The target is a SpoVT-AbrB domain-containing protein from a Deltaproteobacteria bacterium.

Target sequence: MKGKDNLHRPKVFGSTTVGPRGQVVIPVNARRELGIDIGTTLLVFEALAGQGLALLKVDAIEQMMSMVSQHLNEFEKLVKDYKSPKATSGKGRAD

Starting minibinder sequence: SEEESEELVERIRKLAKEIIKALEKKSKSKAVKKFLKEMKKALKSGSPETIIFVLFQLLAIFFIAANQ

This is the structural model for those sequences.
Amino acid sequence: MKGKDNLHRPKVFGSTTVGPRGQVVIPVNARRELGIDIGTTLLVFEALAGQGLALLKVDAIEQMMSMVSQHLNEFEKLVKDYKSPKATSGKGRAD
Amino acid sequence: SEEESEELVERIRKLAKEIIKALEKKSKSKAVKKFLKEMKKALKSGSPETIIFVLFQLLAIFFIAANQ
Repeated sequence: MKGKDNLHRPKVFGSTTVGPRGQVVIPVNARRELGIDIGTTLLVFEALAGQGLALLKVDAIEQMMSMVSQHLNEFEKLVKDYKSPKATSGKGRAD
Repeated sequence: SEEESEELVERIRKLAKEIIKALEKKSKSKAVKKFLKEMKKALKSGSPETIIFVLFQLLAIFFIAANQ
């Protein structure tokens, strides 16, 4: 499935190594493609139950809110269906 | 508007709680249960930014669990 909306396929921008003061260099191709410039604030979140970090632009939270809002009915249905055998809920809508 | 934003955040909080319930039912891991307890705490008192990121983390875990 190709996600052309807000669900991009992840890509590897390379690697980075933690320096003596805990600094990391964000690869230049990642900075260029994601619009991470000098002065960009990144929120740093724990990811994968403590196995990693997620660095998110502040406005990415706003974009997450918009994406979740747009598909909220679908997510609600998926969770209901996961918890029980096929539900007769009428809330589903095709994309 | 402020009313639409509050309704959206509340729906997101409820969805996150439902995901937590589903994951708690399926997991016996003490580490997972501790993580889910912290997520419940964050949903109760967190800012909208925290709540949306908590939901995003829960969705990622949920899709991994559902795909197993």

All structures and binding effects described here are predicted by computation, and none has been measured.

The first mutant, E49A, ranks better than the starting design, which cannot be placed reliably on the target. The new alanine, in binder helix 3, lightly contacts target L43, F45 and I61. These side chains are all hydrophobic, so the gain probably comes from removing a charge that would be costly to bury among them. E49A becomes the parent sequence.

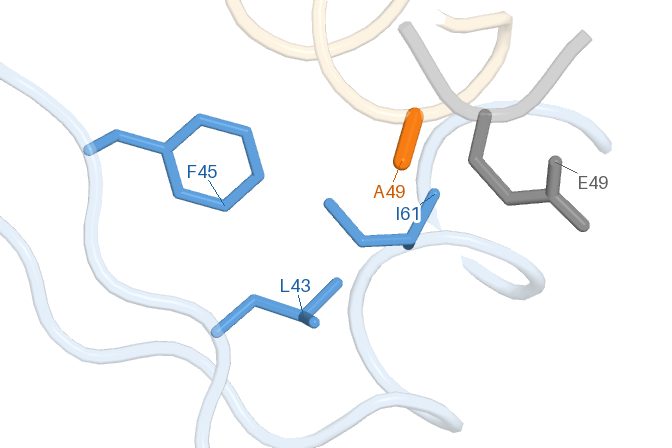
E49A with target L43, F45 and I61; in the close-ups, old side chains are gray, new ones orange and target residues blue. Dashes in these pictures mark polar contacts in a single prediction; the description keeps to bonds found in a majority of the models.

I52M/A65D ranks worse than the parent sequence and has no dependable docked structure. In the parent, binder I52 rests against target M64 and M65, and binder A65 grazes target Y82. A more flexible side chain at 52 or a charge near the aromatic ring could be responsible.

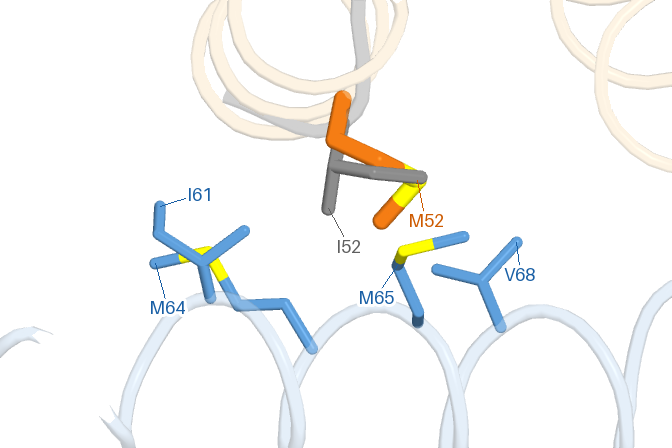
I52M with target I61, M64, M65 and V68.

L8M/L59I also ranks worse, with an uncertain placement. Binder L8, in helix 1, normally lies against target M65 and S69, while L59, in helix 3, meets target F75. Both replacements remain hydrophobic, which suggests that shape matters at one or both sites.

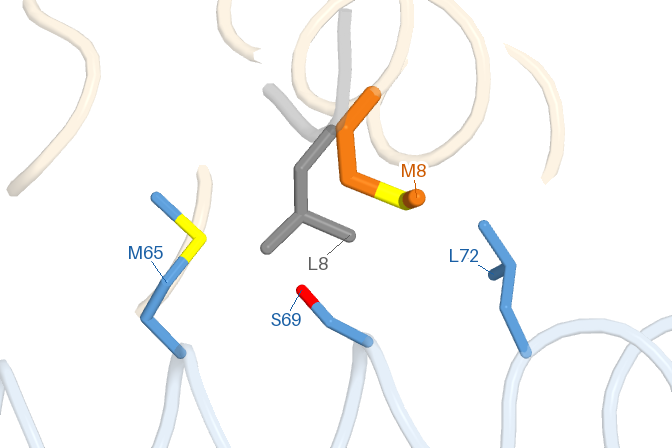
L8M with target M65, S69 and L72.

With A22Q/A49I, the ranking falls and the binding mode is again unresolved. The parent's A22 sits against target Y82 and K83, and its A49 just reaches target L43, F45 and I61. Either larger side chain might crowd a place where alanine fits.

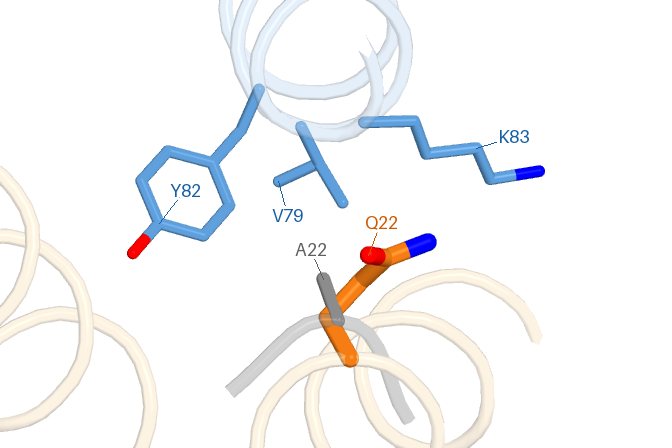
A22Q with target V79, Y82 and K83.

G46P/Q57E ranks better and becomes the parent sequence. Binder position 46, in the loop before helix 3, makes no lasting target contact as either glycine or proline. Q57 had none either, but E57 forms a hydrogen bond to the backbone of target L48. The carboxylate may anchor this target loop and the proline may stiffen the binder, although their contributions cannot be separated.

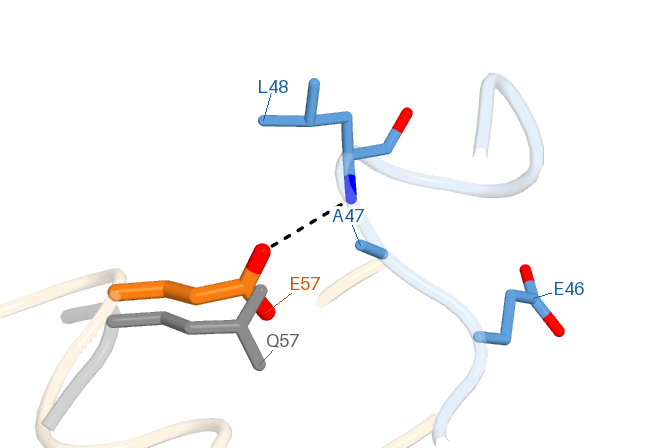
Q57E with target E46, A47 and L48.

The single replacement L8P ranks worse. Where leucine lay against target M65 and S69, proline only brushes S69. The loss of hydrophobic contact and proline's tendency to disrupt a helix are both plausible causes, and the parent keeps L8.

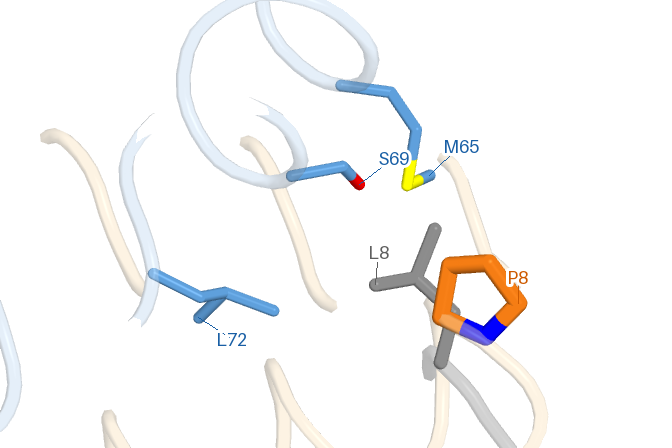
L8P with target M65, S69 and L72.

E38A/M39N ranks better than its parent. Both positions lie in binder helix 2 and originally contact target A49. A38 preserves that contact, whereas N39 has no persistent partner on the target. The contacts do not explain the gain, though removing a charge beside a nonpolar residue may help. Both replacements are carried forward.

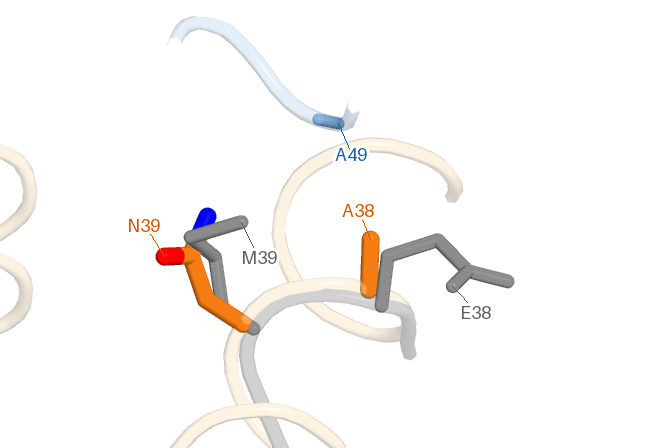
E38A/M39N with target A49.

I52V/F56L gives a worse ranking. In the parent, binder I52 contacts target I61, M64, M65 and V68, and binder F56 covers target M64, M67 and V68. Valine loses I61 and V68, and leucine loses M67. The smaller side chains appear to leave this hydrophobic face of the target helix underfilled.

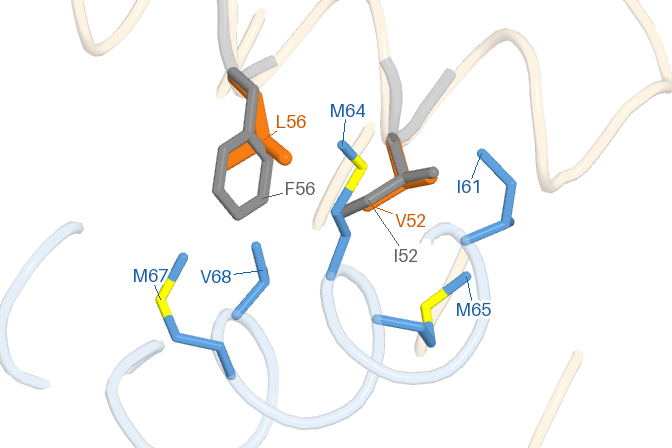
I52V/F56L with target I61, M64, M65, M67 and V68.

K26Y/L55F ranks far worse, and its position on the target cannot be assigned with confidence. The parent's K26 lies along target Y82 and hydrogen-bonds to its backbone, while L55 contacts target V68. Tyrosine may be unable to reproduce the lysine's bond, or the added aromatic bulk at either site may fit poorly.

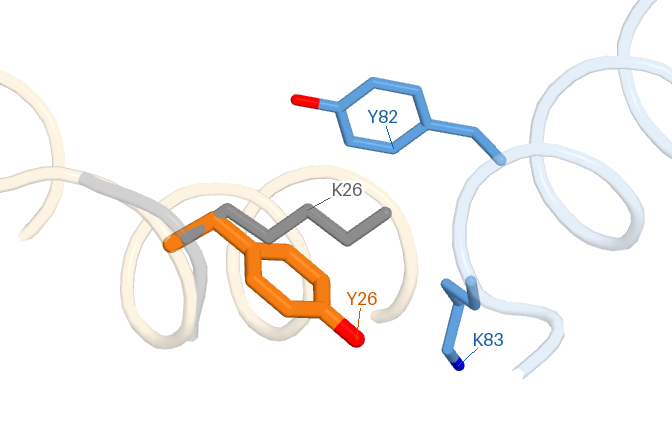
K26Y, overlaid on the parent's pose, with target Y82 and K83.

R11M/F53L likewise ranks far worse and yields no reliable complex. Binder R11 ordinarily rests on target L72, hydrogen-bonds to N73 and forms a salt bridge with E76. Binder F53 lies against target strand residues F45, A54 and L56. Methionine cannot supply arginine's polar interactions, and leucine offers less surface than phenylalanine, so either loss could account for the drop.

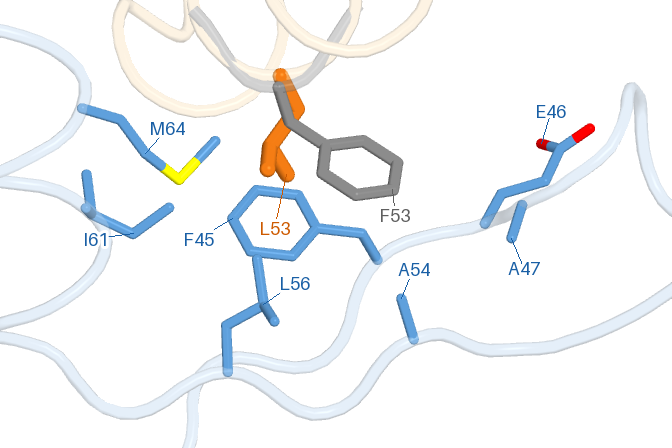
F53L, overlaid on the parent's pose, with target F45, E46, A47, A54, L56, I61 and M64.

For A49T/A66F, the ranking is far worse. Binder T49 keeps alanine's contact with target F45 and adds I61. Binder F66 still touches target Y82 and gains a backbone hydrogen bond to it, but binder A22 and K26 lose their packing against that tyrosine. New local contacts may thus come at the expense of helix 1, although the threonine could also contribute to the decline.

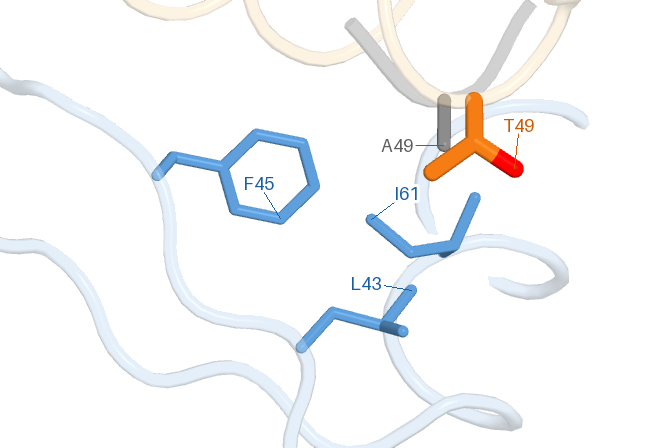
A49T with target L43, F45 and I61.

L23M/E57M ranks far worse than the parent sequence, with no well-defined binding mode. Binder L23 has only a marginal contact with target Y82, whereas E57 provides the hydrogen bond to the backbone of target L48. Methionine is a poor substitute for that acceptor, which is a likely cause, but an effect of L23M on the binder's fold is not excluded.

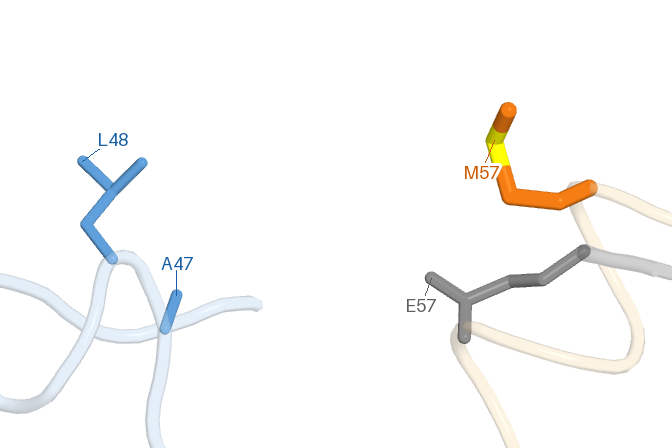
E57M with target A47 and L48.

The mutant F56N/N67T ranks far worse and cannot be docked convincingly. Binder N67 has no stable target contact in the parent, while F56 covers target M64, M67 and V68. Placing a small polar amide against that nonpolar patch is the more probable explanation, in keeping with the decline of the mutant containing F56L.

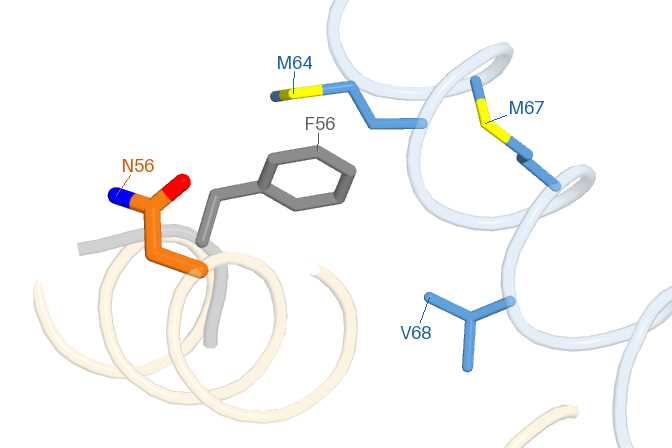
F56N with target M64, M67 and V68.

E57Q/F63L ranks worse. Restoring glutamine at binder position 57 exchanges the hydrogen bond to target L48 for faint contacts with target E46, A47 and L48. Binder F63 had rested against target F75 and L78, but leucine only skims L78. A polar anchor and an aromatic contact are lost together, and both may matter.

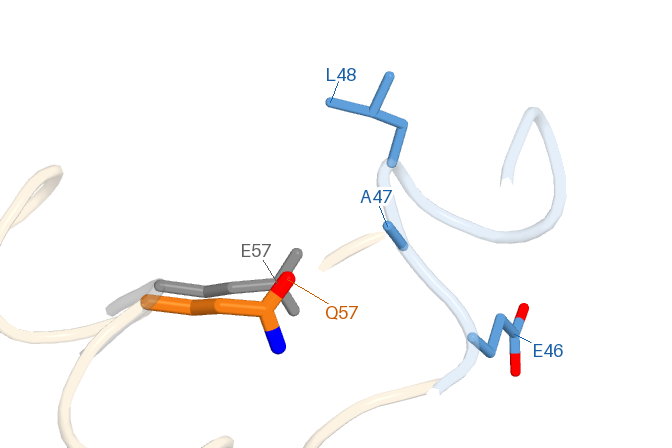
E57Q with target E46, A47 and L48.

A31M/F35I improves the ranking and becomes the parent sequence. In binder helix 2, A31 had no consistent target contact, whereas M31 reaches target L48 and Q51. I35 retains the contact that F35 made with target L48 but gives up target A49. The pair may enclose the exposed leucine of this loop more snugly, though neither replacement is tested alone.

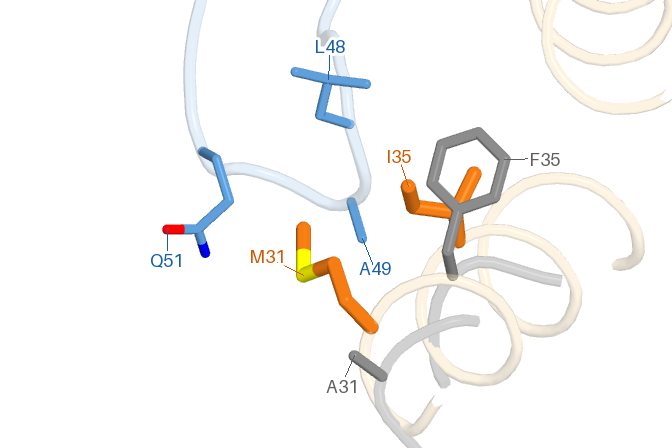
A31M/F35I with target L48, A49 and Q51.

L55F/F56M ranks worse than this new parent. Binder F55 keeps leucine's contact with target V68 and adds F75, and binder I12 gains a contact with target L72. Binder M56, however, only grazes target M64 and V68 and loses M67. The additions apparently do not compensate for the missing ring at 56, or F55 carries a cost of its own.

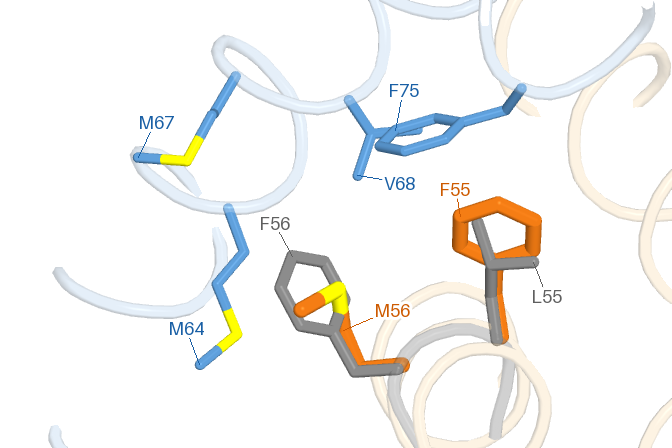
L55F/F56M with target M64, M67, V68 and F75.

A worse ranking also follows I52V/L55F. Binder F55 again reaches both V68 and F75 of the target, while binder V52 keeps target M64 and M65 but loses I61 and V68. Extra bulk at 55 does not seem to make up for a shorter side chain at 52. All mutants containing L55F rank below their parents, but each includes another replacement.

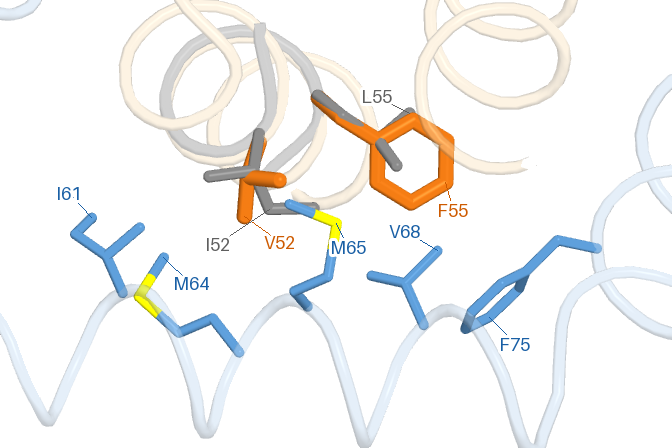
I52V/L55F with target I61, M64, M65, V68 and F75.

A49P/I52N ranks far worse. Binder P49 contacts target L43 as well as F45, but N52 retains only target M65 from isoleucine's set of partners. Elsewhere, binder F56 loses target M67 and V68, and binder M31 loses target Q51. A polar side chain in the hydrophobic center, perhaps with a proline-induced shift at the start of helix 3, appears to loosen the wider interface.

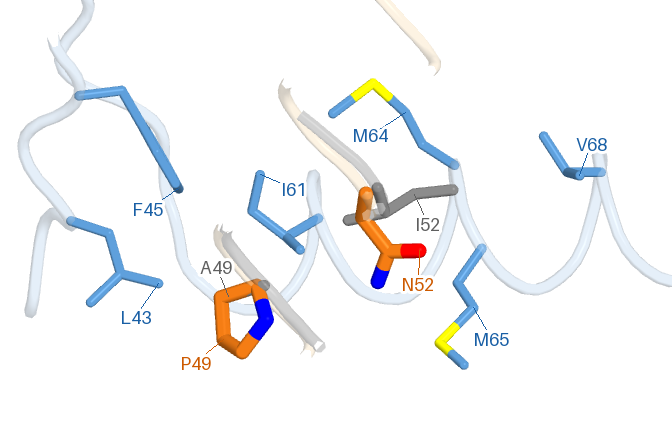
A49P/I52N with target L43, F45, I61, M64, M65 and V68.

The best design overall is the parent sequence established by A31M/F35I. It carries A31M/F35I/E38A/M39N/G46P/E49A/Q57E, ranks far better than the starting design and has a confidently predicted interface.

Final sequence: SEEESEELVERIRKLAKEIIKALEKKSKSKMVKKILKANKKALKSPSPATIIFVLFELLAIFFIAANQ

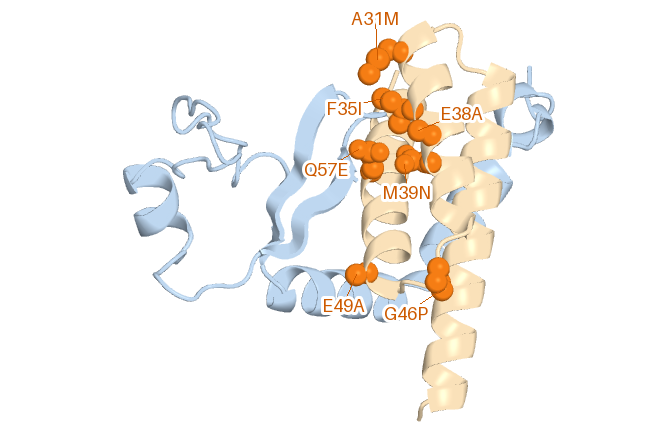
The final complex, with the target in pale blue, the binder in pale orange and side chains that differ from the start as orange spheres.

The predictions favor a binder whose helix 3 presents a continuous hydrophobic face to this target. Position 49 is best small and uncharged beside target F45, and F53 covers target F45, A54 and L56. Isoleucine at 52 and phenylalanine at 56 fill the surface formed by target I61, M64, M65, M67 and V68. Further along, binder L55 meets target V68, and binder L59, F62 and F63 together cover target F75, L78, V79 and Y82.

Helix 1 extends the modelled interface through L8, I12, L15 and I19, of which only L8 is probed by a single replacement. Its polar partners are R11 for target N73 and E76, E18 for target K83, and K26 for the backbone of target Y82. Alanines at binder positions 22 and 66 leave room for that tyrosine. At the target's L48–A49 loop, the preferred design combines a backbone hydrogen bond from binder E57 with nonpolar contacts from binder M31, I35 and A38.

The predictions disfavor glutamate at binder position 49 and proline at position 8. On the less direct evidence of paired replacements, they also argue against smaller, more flexible or polar side chains at 52 and 56, against shrinking F53 or F63, against added bulk at 22, 49, 55 and 66, and against giving up the polar interactions of R11, K26 and E57.